Designing a minibinder against an asparagus SKP1 protein

The starting design was a helical minibinder of 63 residues, modelled against the SKP1 component dimerisation domain-containing protein of Asparagus officinalis, or possibly one domain of it.

Target sequence: MLRTKDNKLVEMEEGAAKLSGVLRRQIEEGFVGVAIPVDVKKKTLKRVRVYCDVHSPWAAWCEEVKKGFDDELAETFSFDIRFFMFQAAICLEITGLVDLLGETLAAKMSGKSVDELLTMIKEDNELTPEEEEQVIKDLQRIVG

Starting binder sequence: PSSREIVDELSDKLAEAIKNDGDITEIEAQLREQVKKAGRLERIIFTLILIIIIIIRRERRAR

Backbone model:
């Protein structure tokens, strides 16, 4: 059982949870509390759970089926949803998901300006105009 | 160091590594750690920088 950043509960199978380096360590340390806290919203965590369920060592999927699920996950969500799933995967140390979403996001963002990148995450970024300006300045320092 | 200082430091290191075709592996490792620790604004910044690193790796492999 996981407690989300927005204080909701999400169930997760132990095998799926162990794909997360963070959750695996807590399980191996014998965590027995009511729920393991995670810094991820429920909506995002449930989407990450789908990846983990498909890739769980307790699941009996062949590599072709897993690849099909990965391709579908990469194409089903809007860009902003994939962006926040990527952050969640990093925070939870789910290496396979980090790699999958990182490559997918990189492909979609390649050749785009900083302004275009921020527009691609606009719906869920919750940034004020001042915060957006700061992000643009910081990224332009790198890309020019 | 503050989050602002870390953003500045990693941005300068990455800009240099891009210019000199240098190794970006250590910069990526630091960014992954910063995403875990960062507040909302800085987490977005660090995540976008990490995606830029992945873009750079893809471009280097295609050469």
């Amino acid at each position: 059982m996981l407690r989300t950043k927005d204080n909701k509960l999400v169930e997760m199978e132990e095998g799926a949870a162990k794909l997360s380096g963070v959750l695996r360590r807590q399980i191996e340390e014998g965590f027995v509390g009511v729920a393991i806290p995670v810094d991820v919203k429920k909506k995002t965590l449930k989407r990450v759970r789908v990846y983990c369920d498909v890739h769980s060592p307790w699941a009996a999927w062949c590599e072709e089926v897993k690849k099909g699920f990965d391709d579908e996950l990469a194409e089903t969500f809007s860009f902003d949803i994939r962006f926040f799933m990527f952050q969640a995967a990093i925070c939870l140390e789910i290496t396979g998901l980090v790699d999958l979403l990182g490559e997918t996001l990189a492909a979609k963002m390649s050749g785009k300006s900083v302004d275009e990148l921020l527009t691609m995450i606009k719906e869920d970024n919750e940034l004020t105009p001042e915060e957006e300006e700061q992000v643009i300045k910081d990224l332009q320092r790198i890309v020019g | 160091p503050s989050s602002r200082e870390i953003v500045d430091e990693l941005s300068d290191k990455l800009a240099e590594a891009i210019k000199n075709d240098g190794d970006i592996t250590e910069i990526e490792a630091q960014l992954r750690e910063q995403v875990k620790k960062a507040g909302r604004l800085e987490r977005i910044i660090f995540t976008l920088i990490l995606i830029i690193i992945i873009i750079i790796r893809r471009e280097r492999r295609a050469r």

All structures were computer-generated, and all binding effects were predicted from those interfaces rather than measured.

The binder's third helix made most of the contacts. Its I44, T47, L48, I51, I54 and I55 lay along a largely hydrophobic target surface that included F83, F86, L105, A106 and M109. The first helix ran past target D138, R141 and I142, and the second reached target I90 and E93. Salt bridges bordered these nonpolar contacts.

1. The first design changed S to G at position 11, A to K at position 15 and I to L at position 51. S11 had rested against target R141 and I142, which A15 only grazed, while I51 had contacted target F83, F86, L105, A106 and M109. Predicted binding was improved, and this became the working design. G11 and K15 made only faint contact, and L51 kept the old partners except A106. Leucine's different branching may have suited the site, but the three effects could not be separated.

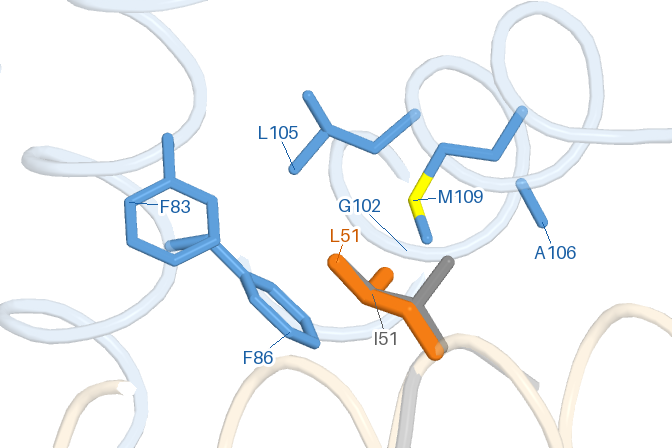
I to L at position 51, with the old side chain gray, the new one orange, and target residues including F83, F86, L105 and M109 blue. Throughout, dashed lines are the polar contacts of just the one model drawn; the discussion ignores those that don't recur across predictions.

2. The next design changed L to N at position 14, where leucine had leaned on target I142. It ranked lower and was set aside. Asparagine scarcely reached I142, so the likely cost was a lost hydrophobic contact, which new polar contacts elsewhere did not repay.

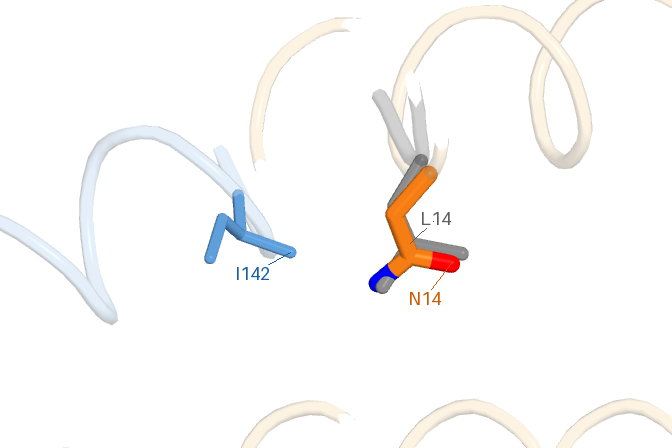
L to N at position 14, beside target I142.

3. Two starting residues were restored, K to A at position 15 and L to I at position 51. K15 had brushed target R141 and I142, and L51 had sat against target F83, F86, L105 and M109. The design was predicted to bind more weakly, so K15 and L51 stayed. A15 made equally little contact, and I51 regained target A106. At least one of the two earlier changes had therefore helped, although the contacts did not show which.

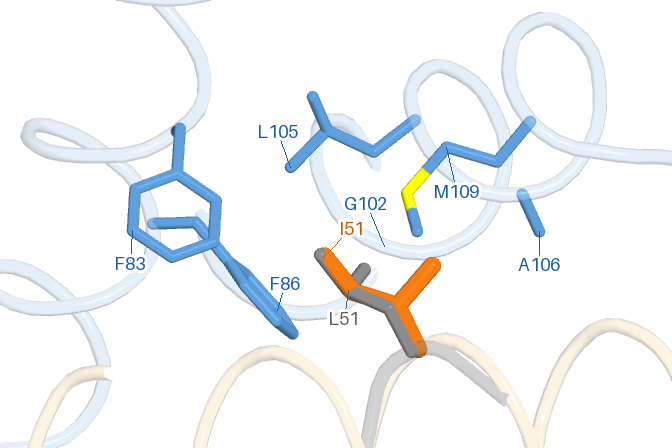
L to I at position 51, among target F83, F86, L105, A106 and M109.

4. This design changed I to M at position 49 and I to P at position 54. I49 had touched target I142, and I54 had covered target G102 and A106. Predicted binding was reduced, and neither change was kept. M49 still met I142, but P54 retained only A106, and nearby binder residues lost packing against target E103, S110 and V143. Proline lacks the backbone NH that a helix uses for hydrogen bonding, making it the likelier cause, though it was not tested alone.

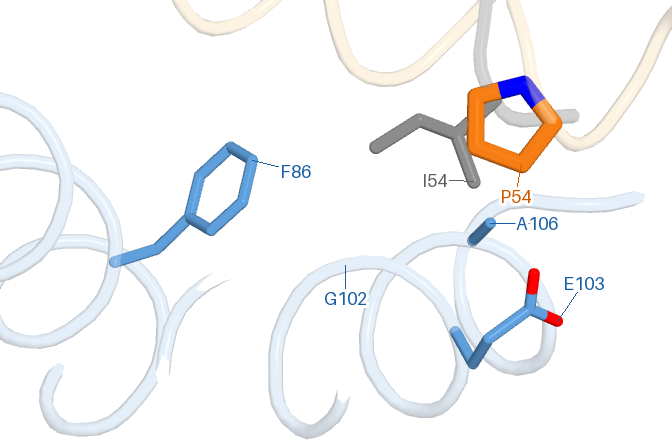
I to P at position 54, near target F86, G102, E103 and A106.

5. Next came R to H at position 40 and F to M at position 46. R40 had formed a hydrogen bond to the backbone of target N125 and a salt bridge with target E131, whereas F46 had no consistent target partner. The pair was superior by the score and entered the working design. H40 kept the hydrogen bond and traded the salt bridge for packing on target E126, while M46 stayed off the interface. Binder L41 gained contact with target L127, and binder R43 with target C91 and the Q87 backbone. This end of the helix may have settled more closely, through either change.

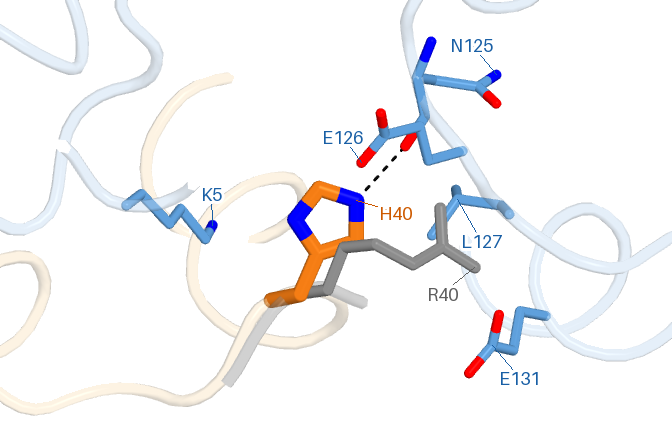
R to H at position 40, near target N125, E126, L127 and E131.

6. A single change, L to F at position 51, replaced the leucine lying against target F83, F86, L105 and M109. The design ranked lower, and leucine was retained. The ring kept all those partners and added target G102 and A106. More contact did not mean a better fit, perhaps because the rigid ring crowded the center of the interface.

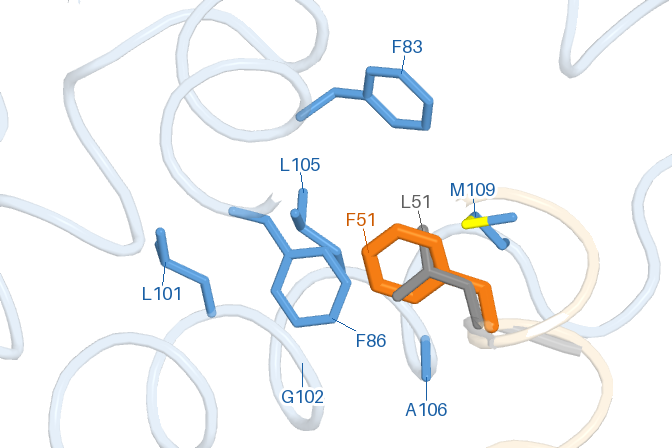
L to F at position 51, among target F83, F86, G102, L105, A106 and M109.

7. This design combined G to P at position 11, R to L at position 43 and E to K at position 59. G11 and E59 had only skimmed target I142 and S110, respectively. R43 had made a salt bridge with target D39, a backbone hydrogen bond to target Q87, and packing contacts with Q87 and C91. Predicted binding was greatly reduced, and the design was discarded. No reliable bound arrangement emerged, so new contacts could not be read. Losing arginine's polar interactions and putting proline in the first helix were both plausible causes.

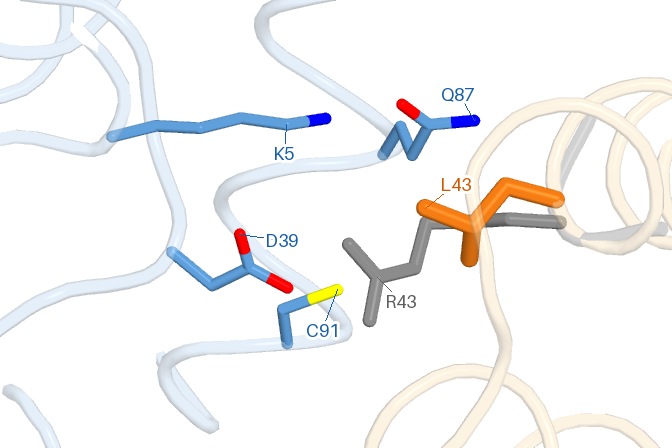
R to L at position 43, overlaid on the earlier design's pose, with target K5, D39, Q87 and C91.

8. The changes here were G to I at position 11 and V to F at position 35. G11 had hardly reached target I142, and V35 had rested on target I90. The result was inferior by the score and was not adopted. I11 packed against target D138, R141 and I142, and F35 against target Q87, I90 and C91. However, binder H40, R43 and I52 lost packing on target E126, Q87 and V143, suggesting that added bulk on the other helices disturbed the third.

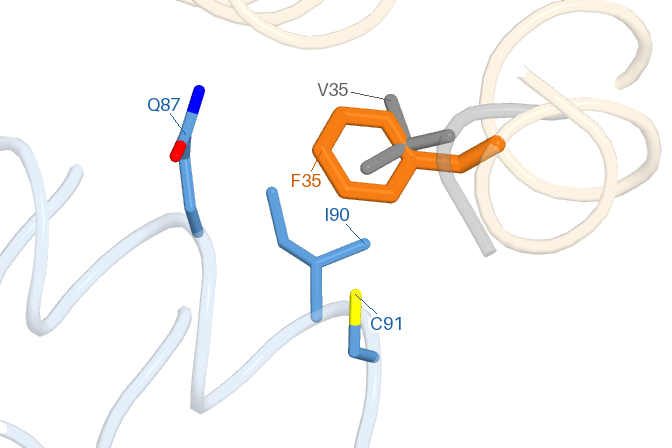
V to F at position 35, beside target Q87, I90 and C91.

9. Another pair changed K to D at position 15 and I to L at position 44. In the working design, K15 had hydrogen-bonded to the backbone of target R141, and I44 had contacted target F83, F84, N125 and L127. Binding was predicted to be weaker, so both were dropped. D15 lost the hydrogen bond, which its carboxylate could not donate. L44 gave up F84 and reached target I121 and V135. Either the lost bond or the shifted packing could have been responsible.

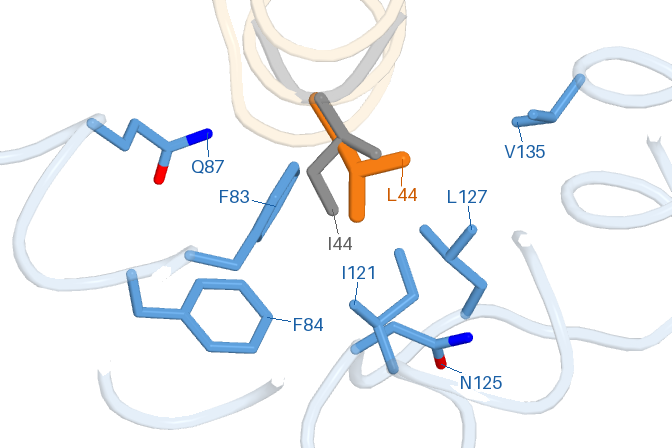
I to L at position 44, among target F83, F84, I121, N125, L127 and V135.

10. This design changed L to M at position 41 and I to F at position 54. L41 had lain against target L127 and E131, and I54 against target G102 and A106. Predicted binding was essentially unchanged, and the working design stood. M41 kept the same partners, while F54 met target F86, G102 and E103 but left A106. Both sites seemed to tolerate another hydrophobic residue, though opposing effects might have cancelled.

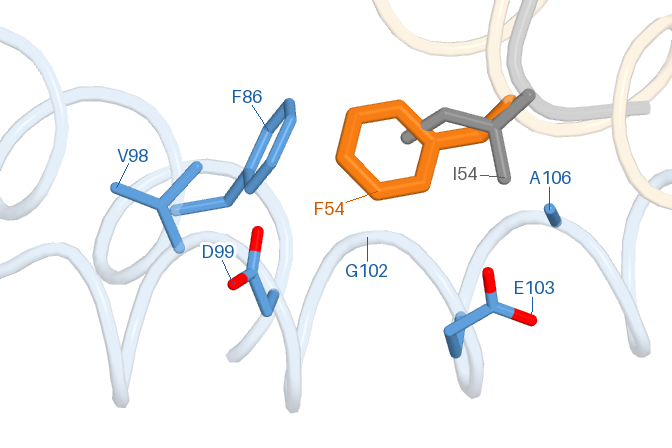
I to F at position 54, near target F86, G102, E103 and A106.

11. Three changes came together: I to R at position 45, I to F at position 55 and R to K at position 61. I45 had touched target V135 and D138, I55 had touched target A106 and M109, and R61 had paired with target E103. The design ranked lower and was not carried forward. R45 gained a salt bridge to D138 and F55 added target S110, but K61 lost the bridge to E103, and binder D8 lost its bridge to target R141. Those losses, or a charge placed beside nonpolar V135, may have outweighed the gains.

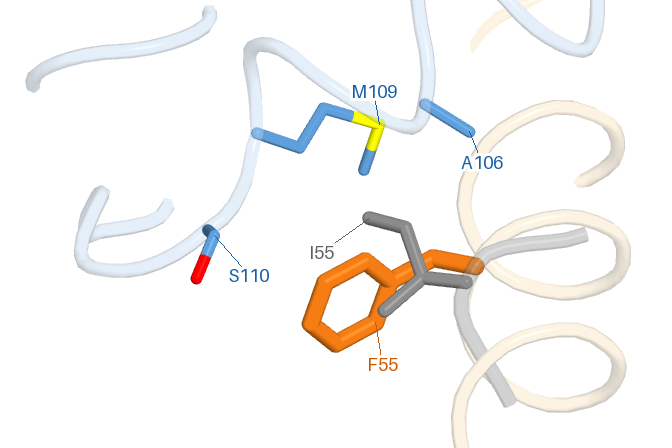
I to F at position 55, beside target A106, M109 and S110.

12. Next were I to L at position 18 and L to K at position 51. I18 had made only glancing contact with target I142, while L51 had nestled among target F83, F86, L105 and M109. The design was predicted to bind far more weakly and was rejected. It could not be placed on the target with confidence. Burying lysine's charge among hydrophobic residues was the most likely problem, although the change at position 18 could have contributed.

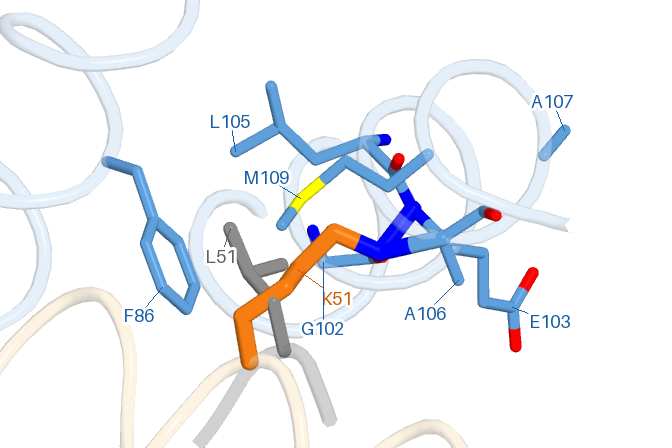
L to K at position 51, with target F86, L105, A106 and M109.

13. The change of I to F at position 55 was then made alone, where isoleucine had contacted target A106 and M109. This design was predicted to bind more tightly and became the working design. The ring kept both partners and extended to target S110, while binder T47 gained packing on target Q87 and binder I54 on target F86. The broader side chain probably covered this patch more fully. In design 11, its benefit had apparently been masked by one or both companion changes.

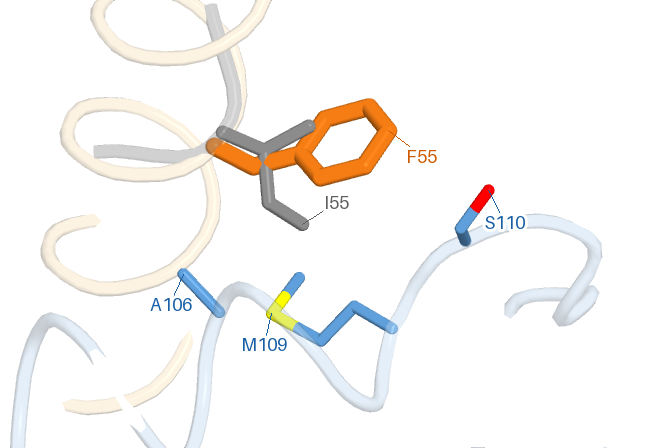
I to F at position 55, with target A106, M109 and S110.

14. This design changed D to S at position 12, where aspartate had formed a salt bridge with target R141. It ranked about the same, and D12 remained. Serine made no lasting target contact. The bridge seemed to add little, perhaps because binder D8 also paired with R141.

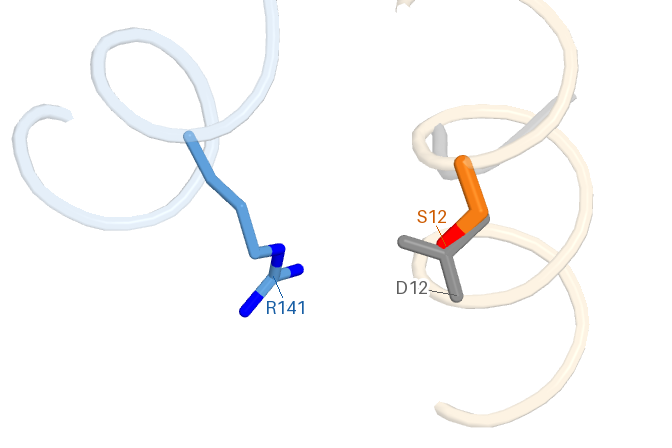
D to S at position 12, near target R141.

15. The next combination was V to F at position 35, I to S at position 54 and F to Y at position 55. V35 had met target I90, I54 had spanned target F86, G102, E103 and A106, and F55 had covered target A106, M109 and S110. The design was far inferior by the score and was set aside. F35 again added target Q87 and C91 as binder R43 lost packing there. S54 made only slight contact, and Y55 retained just S110. Lost hydrophobic packing at the two more polar residues was a likely cause, possibly compounded by F35.

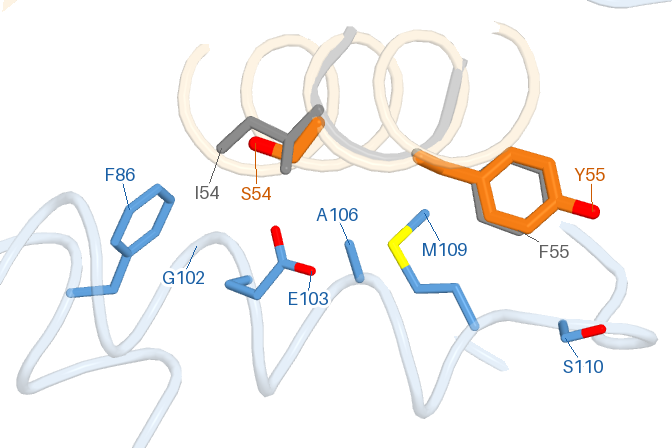
I to S at position 54 and F to Y at position 55, near target F86, G102, A106, M109 and S110.

16. This design changed R to K at position 32, where arginine had lightly touched target I90, V98 and D99. Predicted binding was about unchanged, so R32 was kept. Lysine preserved the charge and packed on I90, a peripheral gain that apparently mattered little.

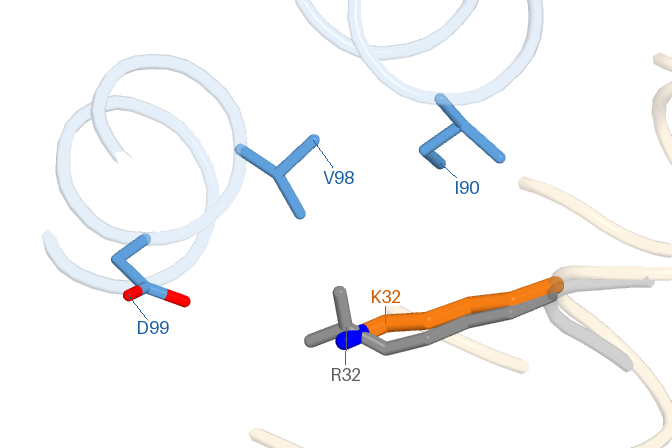
R to K at position 32, near target I90, V98 and D99.

The best overall was design 13, which ranked far higher than the start and had a confidently predicted interface. It carried G11, K15 and L51 from design 1, H40 and M46 from design 5, and its own F55.

Final binder sequence: PSSREIVDELGDKLKEAIKNDGDITEIEAQLREQVKKAGHLERIIMTLILLIIIFIRRERRAR

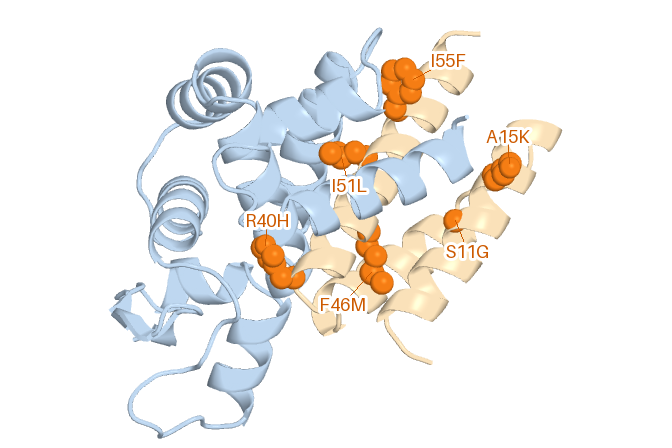
The final complex, with the target pale blue, the binder pale orange, and side chains that differ from the start as orange spheres.

Against this target, the predictions favored a hydrophobic face on the third helix, formed by binder I44, T47, L48, L51, I54 and F55. At position 51, facing target F83 and F86, leucine was preferred to phenylalanine and possibly to isoleucine. Position 55, over target A106, M109 and S110, favored phenylalanine over isoleucine, and position 54 appeared to accept either. On the first helix, position 14 favored nonpolar leucine against target I142.

Around that core, the best design kept binder R43 paired with target D39, binder R58 and R61 with target E103, and binder H40 hydrogen-bonded to the target N125 backbone, though none of these was tested alone. Positions 12 and 32 tolerated the changes tried. Mostly on the evidence of combined changes, the predictions disfavored proline within the helices, charged or polar residues on the hydrophobic face, and added bulk at positions 11 and 35.